Side-chain substitutions in a nanobody against a flagellar and swarming motility protein

The target, a flagellar and swarming motility protein, has this sequence: MFIELTSRSNGRKIKVSKHAIGYMKDVGILEWKQEGLFKRGNWVEDKKDRFTKLNIFGQIVYVNETVEEIEKLIEGD

The starting nanobody, numbered sequentially along its chain, is: QVQLQESGGGLVMTGGSLRLSCAVSGRTSTDAFIAWFRQAPGKEREFVSGMEWVGGQIYSADSVKDRFTISRDKTKNTVYLQMNSLKPEDTAVYYCAALLLPNKNTLPFPQYYQYWGQGTQVTVSS

A model of the two together, with the target as the first chain:
């Protein structure tokens, strides 16, 4: 009934009941890129650094695992 | 990590207006929350107004919600605080701060914010 995830905020392992997950949301990292004083800057998504916002009985927790990784853990339980 | 730089502070007469800017650069999250706090001499830092970086939801303290407006251009790296109808009690150092992994319960409380600018002084004279 429990899966092991890694807290984004402190790097510690947490055990989460798969039945306690209310929703999952994919979260990304944006980096500001500006290639010169006279060029427009833009936010570029770091596609290699994605993680998950979880709602667990109304509490928000951020974990390093992606939504896909969590889905695999839930299914493989 | 995320870097924050405020600008636009200054001296203004009662009833006047100022627009503060916070330049946001470096690395942030798509869930990030960017907020303005202020600290008057001898007082605790207090929440003024903030917004979700991507989602756009705005939160403002009751004391300023009819006079101050937070905004940003989605294509730029800057958050603005438009301050109208300024009063002497608005005199403070204004700080821009970021919460990269926000929780709704933490938004108004400065102890949860990980990243801070250096602050910009706003002085409202009679």
């Amino acid at each position: 009934m429990f899966i092991e995830l890694t807290s984004r905020s402190n790097g510690r392992k947490i055990k989460v009941s798969k039945h306690a997950i209310g929703y999952m949301k994919d979260v990304g990292i944006l980096e500001w890129k500006q290639e010169g004083l006279f060029k427009r800057g833009n936010w570029v998504e770091d596609k290699k650094d994605r993680f998950t916002k979880l709602n667990i009985f109304g509490q928000i927790v951020y974990v390093n695992e992606t939504v896909e990784e969590i889905e695999k853990l839930i299914e493989g339980d | 990590q995320v870097q924050l730089q405020e600008s636009g502070g200054g001296l203004v007469m009662t009833g006047g207006s100022l627009r503060l800017s916070c330049a946001v650069s470096g690395r942030t999250s798509t869930d990030a929350f960017i907020a303005w706090f202020r600290q008057a001499p001898g007082k605790e830092r207090e929440f003024v107004s903030g917004m979700e970086w991507v989602g756009g939801q705005i939160y403002s303290a009751d004391s300023v919600k009819d006079r101050f407006t937070i905004s940003r251009d989605k294509t730029k790296n800057t958050v603005y605080l438009q301050m109208n109808s300024l009063k002497p009690e608005d005199t403070a150092v204004y700080y821009c701060a970021a919460l990269l992994l926000p929780n709704k319960n933490t938004l108004p409380f400065p102890q949860y914010y990980q990243y801070w600018g250096q602050g910009t002084q706003v002085t409202v004279s009679s």

All structures and binding outcomes here are computed predictions, with no measured affinities behind them.

The first variant combines D31G in CDR1 with L101P in CDR3. In the starting design, the binder's Asp31 forms salt bridges with target Lys25 and Lys53, rests against Val27 and Tyr62, and hydrogen-bonds to Tyr62. Binder Leu101 lies against target Arg8, Ser9, Phe51 and Tyr62. The variant ranks far lower than its parent, the best design so far, and is discarded. No reliable binding pose emerges. Glycine removes the charge pairing and proline constrains the CDR3 backbone, so either could be responsible.

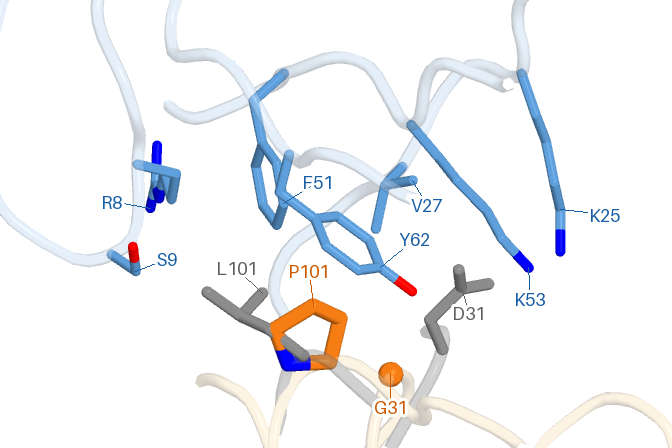
D31G and L101P are overlaid on the parent's pose near target Arg8, Lys25, Phe51, Lys53 and Tyr62, with old side chains gray, new ones orange and target residues blue. The close-ups each come from a single predicted structure, whose polar contacts are dashed; only those that persist from model to model count as bonds in the text.

L101F alone places an aromatic ring where leucine meets target Arg8, Ser9, Phe51 and Tyr62. It underperforms in silico, and leucine stays. Phenylalanine reaches the same residues, but the backbone hydrogen bond from neighbouring binder Pro102 to target Tyr62 disappears. The ring may displace the loop without adding anything in return.

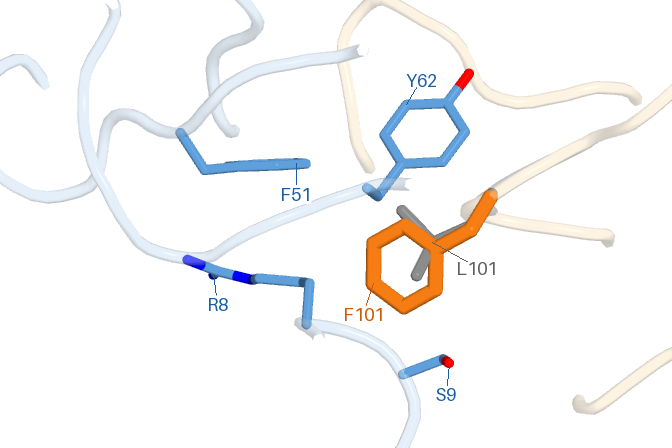
L101F is shown with target Arg8, Ser9, Phe51 and Tyr62.

G55D in CDR2 and K104P in CDR3 replace residues that have no steady contact with the target. This variant ranks higher and becomes the parent. Binder Asp55 now forms a salt bridge with target Lys25, while Pro104 lies against target Ile60. The new contacts may help, as may removing a positive charge from a binder that faces several basic residues, but the gain cannot be assigned to either substitution.

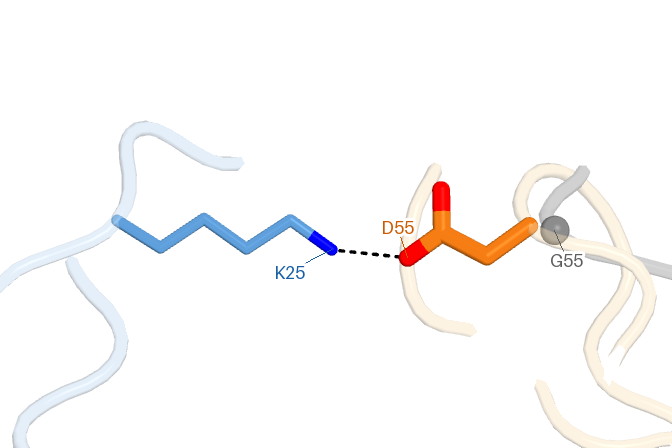
G55D is shown with target Lys25.

The next variant pairs D31G with P102L in CDR3. Binder Asp31 engages target Lys25, Val27, Lys53 and Tyr62, and the backbone of Pro102 hydrogen-bonds to that same tyrosine. The pair ranks far below the parent and is dropped, with no dependable pose to inspect. Both variants containing Gly31 have fared this way, which suggests that the aspartate matters, although each carries a second substitution that could also do harm.

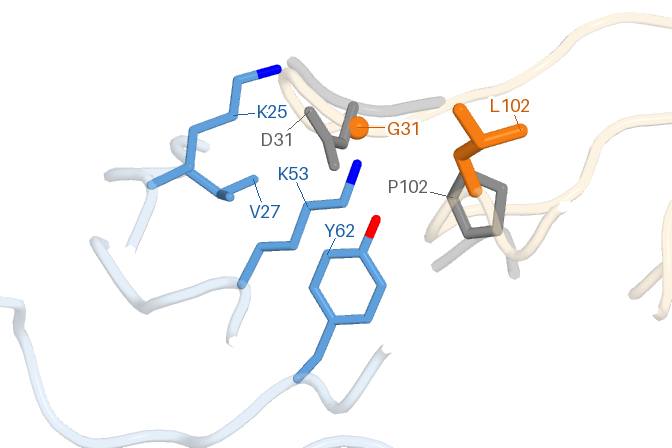
D31G and P102L are overlaid on the parent's pose beside target Lys25, Val27, Lys53 and Tyr62.

L101Y introduces a ring with a hydroxyl group at the leucine that touches target Arg8, Ser9, Phe51 and Tyr62. The ranking is essentially unchanged, and the parent is retained. Tyrosine keeps those contacts and adds a hydrogen bond to Arg8, while binder Pro102 loses its bond to Tyr62, as it does with phenylalanine. The new polar contact plausibly offsets the cost of accommodating a ring.

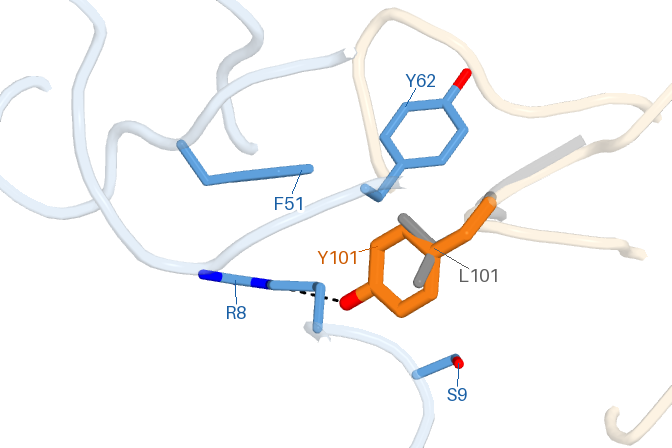
L101Y is shown with target Arg8, Ser9, Phe51 and Tyr62.

In CDR1, S29I enlarges a serine that only grazes target Val27, Gly28, Ile29 and Phe51. The variant underperforms by a wide margin in silico and is set aside. The complex can no longer be modelled with confidence. Ser29 sits between binder Thr28 and Thr30, whose backbones hydrogen-bond to the target's backbone, so a bulky, branched side chain may crowd this close approach. Light contact need not mean spare room.

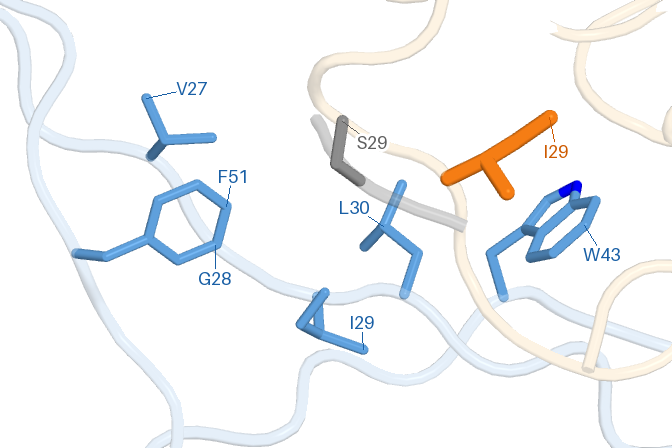
S29I is overlaid on the parent's pose among target Val27, Gly28, Ile29, Leu30, Trp43 and Phe51.

G26K and S29A also alter CDR1. Binder Gly26 makes a backbone-to-backbone hydrogen bond with target Trp32, and Ser29 brushes the target around Gly28. Together they rank far lower, yield no convincing pose and are not kept. Lysine may not suit the space or backbone shape that glycine allows. Alanine is small but lacks the serine hydroxyl, which could help shape the loop, and the two effects cannot be separated.

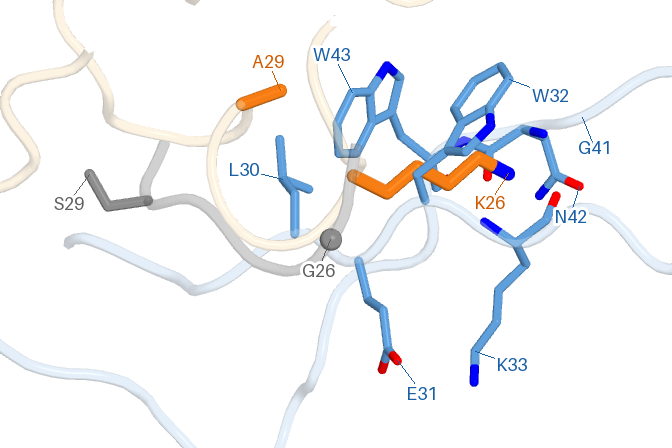
G26K and S29A are overlaid on the parent's pose near target Leu30, Glu31, Trp32 and Trp43.

P102G removes the ring from the CDR3 proline whose backbone bonds to target Tyr62. It ranks lower, so proline remains. Glycine preserves that bond, and binder Thr28 and Asp31 gain contact with target Leu30 and Lys53, respectively. However, binder Leu101 loses contact with target Arg8, and binder Asn103 loses a hydrogen bond that it makes in the parent to the backbone of target Ile60. Proline probably helps by holding its neighbours in position.

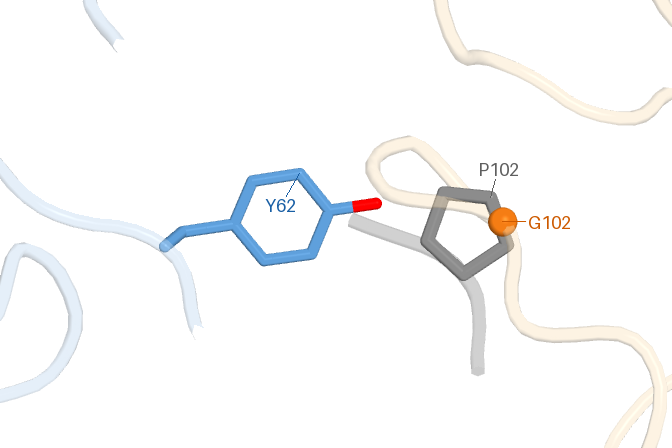
P102G is shown with target Tyr62.

L101W puts the largest aromatic side chain in place of the leucine lying against target Arg8, Ser9, Phe51 and Tyr62. The parent outperforms it in silico and is kept. Tryptophan touches Arg8, Phe51 and Tyr62 but not Ser9, and the bond from binder Pro102 to Tyr62 is again absent. Every aromatic residue tried here costs that bond, which suggests that leucine's shape better suits the loop, with only tyrosine offering compensation.

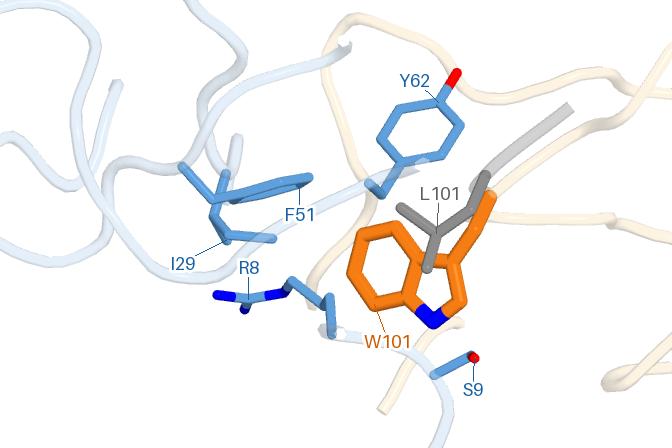
L101W is shown with target Arg8, Ser9, Ile29, Phe51 and Tyr62.

R27G in CDR1 is combined with L101S. Binder Arg27 lies along target Ile29 and Glu31 and forms salt bridges with Glu31, Asp46 and Asp49, while Leu101 covers the patch around target Phe51 and Tyr62. The ranking falls steeply, and neither substitution is adopted. No trustworthy pose is found. The variant removes both a positive charge from an acidic cluster and a hydrophobic group from an aromatic surface, and either loss could account for the result.

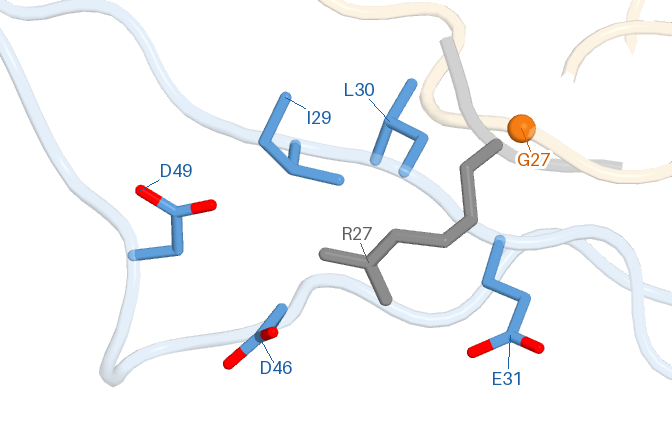
R27G is overlaid on the parent's pose beside target Ile29, Leu30, Glu31, Asp46 and Asp49.

T28I changes a CDR1 threonine that shares a backbone hydrogen bond with target Leu30 and leans on target Trp43. The variant outperforms the parent in silico and takes its place, carrying Asp55 and Pro104 with it. Ile28 makes the same contacts, and binder Val24 no longer touches Trp43, so the contacts alone do not explain the gain. Isoleucine keeps threonine's branching, which suits an extended backbone, and may offer the tryptophan ring a better hydrophobic partner.

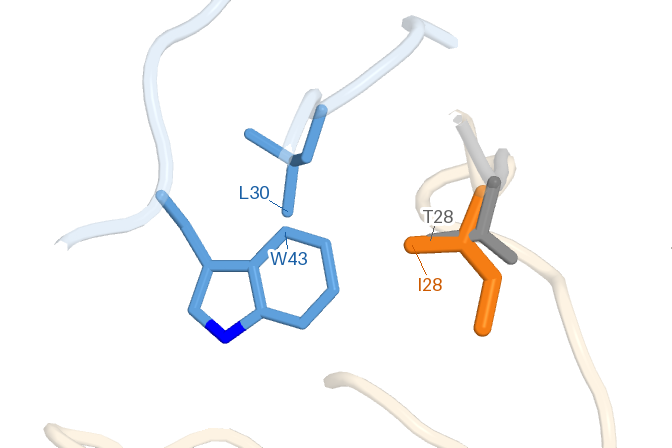
T28I is shown with target Leu30 and Trp43.

Q57N in CDR2 and Q114D in CDR3 replace glutamines that make no lasting contact with the target. The variant ranks level with the parent, which stands. Neither new residue engages the target, consistent with both positions lying outside the interface.

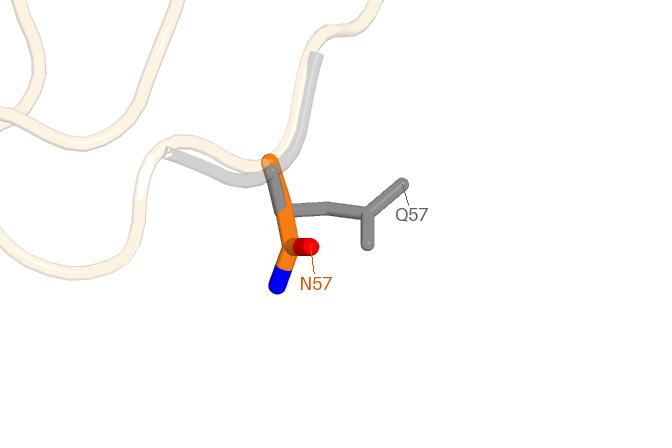
Q57N is shown, with no target residue close enough to be drawn.

G26P substitutes proline for the CDR1 glycine whose backbone bonds to target Trp32. It ranks far lower and is rejected, with no well-defined pose predicted. Proline lacks a backbone amide hydrogen and has restricted backbone angles, either of which could disrupt the pairing. Taken with the variant containing Lys26, this suggests that the position needs glycine's small size or flexibility.

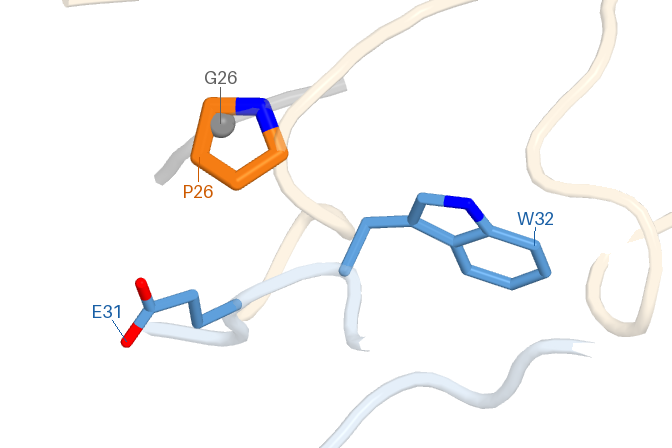
G26P is overlaid on the parent's pose next to target Glu31 and Trp32.

D55S and P104G revisit positions changed earlier. In the current parent, binder Asp55 pairs with target Lys25, while Pro104 only skims target Ile60. There is no appreciable change in rank, and Asp55 and Pro104 are retained. Neither Ser55 nor Gly104 holds a steady contact, so the salt bridge and the proline contact appear dispensable in this background. The earlier gain may owe more to the removal of Gly55 or Lys104, although no variant isolates either.

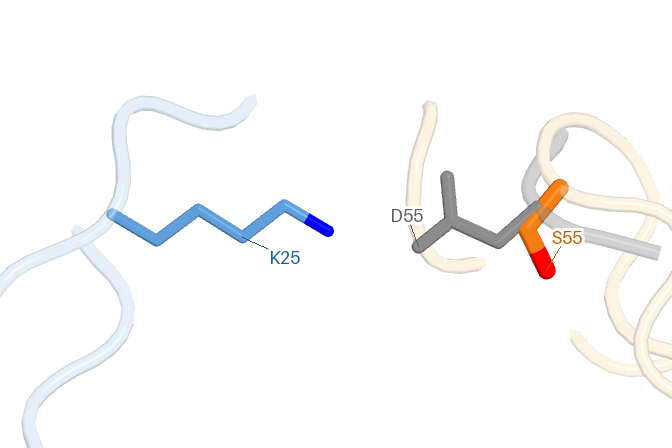
D55S is shown with target Lys25.

R27H is paired with P102W. Binder Arg27 touches target Ile29 and bridges to Glu31, Asp46 and Asp49, and the Pro102 backbone bonds to target Tyr62. The variant underperforms in silico and is not carried forward. His27 still touches Ile29 and Glu31 and hydrogen-bonds to the latter, but the salt bridges are gone. The backbone of binder Trp102 bonds to target Lys53 as well as Tyr62, and binder Asp31 gains contact with Lys53, while Leu101 loses target Arg8 and Ser9. A shorter, mostly neutral histidine and a CDR3 loop without Pro102 are both plausible causes.

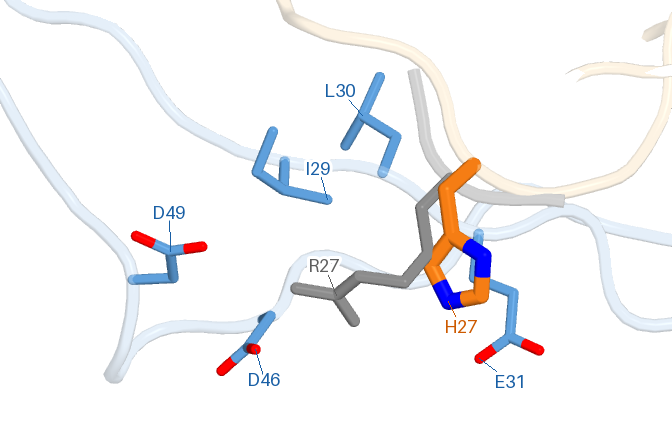
R27H is shown with target Ile29, Leu30, Glu31, Asp46 and Asp49.

N103S and N105S shorten CDR3 side chains. Binder Asn103 rests against target Ile60, whereas Asn105 has no persistent contact. The variant and parent rank about equally, and the parent is kept. Ser103 still touches Ile60 and Ser105 stays clear of the target, suggesting that neither amide side chain is required.

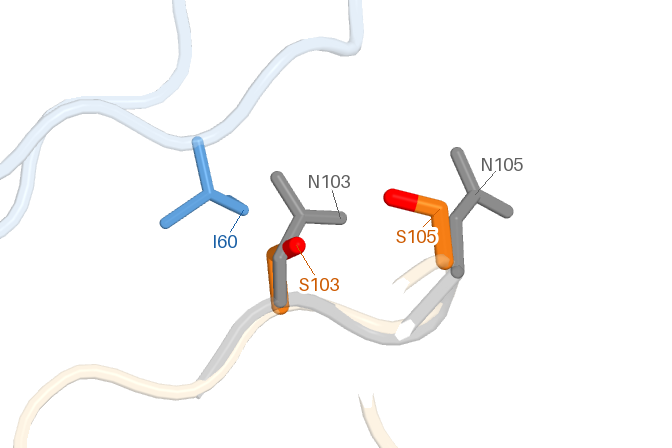
N103S and N105S are shown with target Ile60.

The best design overall carries T28I, G55D and K104P. It ranks far higher than the starting nanobody and has a confidently predicted interface. Its sequence is: QVQLQESGGGLVMTGGSLRLSCAVSGRISTDAFIAWFRQAPGKEREFVSGMEWVDGQIYSADSVKDRFTISRDKTKNTVYLQMNSLKPEDTAVYYCAALLLPNPNTLPFPQYYQYWGQGTQVTVSS

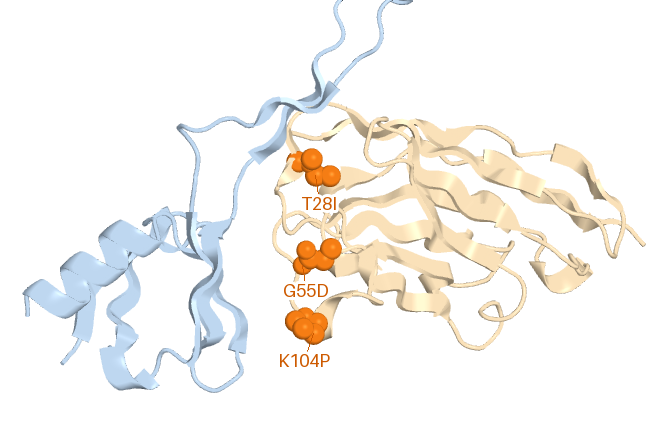
The final complex is shown with the target in pale blue, the binder in pale orange and the side chains that differ from the start as orange spheres.

Against this target, the predictions favor a CDR1 that pairs its backbone with target Gly28, Leu30 and Trp32 through binder positions 30, 28 and 26. They favor glycine at 26, serine at 29 and hydrophobic isoleucine at 28, facing target Trp43. The modelled interface also has a long, positive Arg27 at the target's Glu31, Asp46 and Asp49, and a negative Asp31 at its Lys25 and Lys53. Both seem worth preserving, though neither was changed alone. Binder Ser25, Trp53, Lys76 and Asn77 add contacts around the target's Trp32 and Trp43, but their importance is untested.

In CDR3, the predictions favor leucine at 101 against target Phe51 and Tyr62, with tyrosine a comparable alternative, and proline at 102 to support it. Binder positions 55, 57, 103, 104, 105 and 114 appear more tolerant, although the original combination of Gly55 and Lys104 ranks lower. The changes to avoid, on these predictions, are proline at 26, a bulky residue at 29, phenylalanine or tryptophan at 101, glycine at 102, and probably any loss of charge at 27 or 31.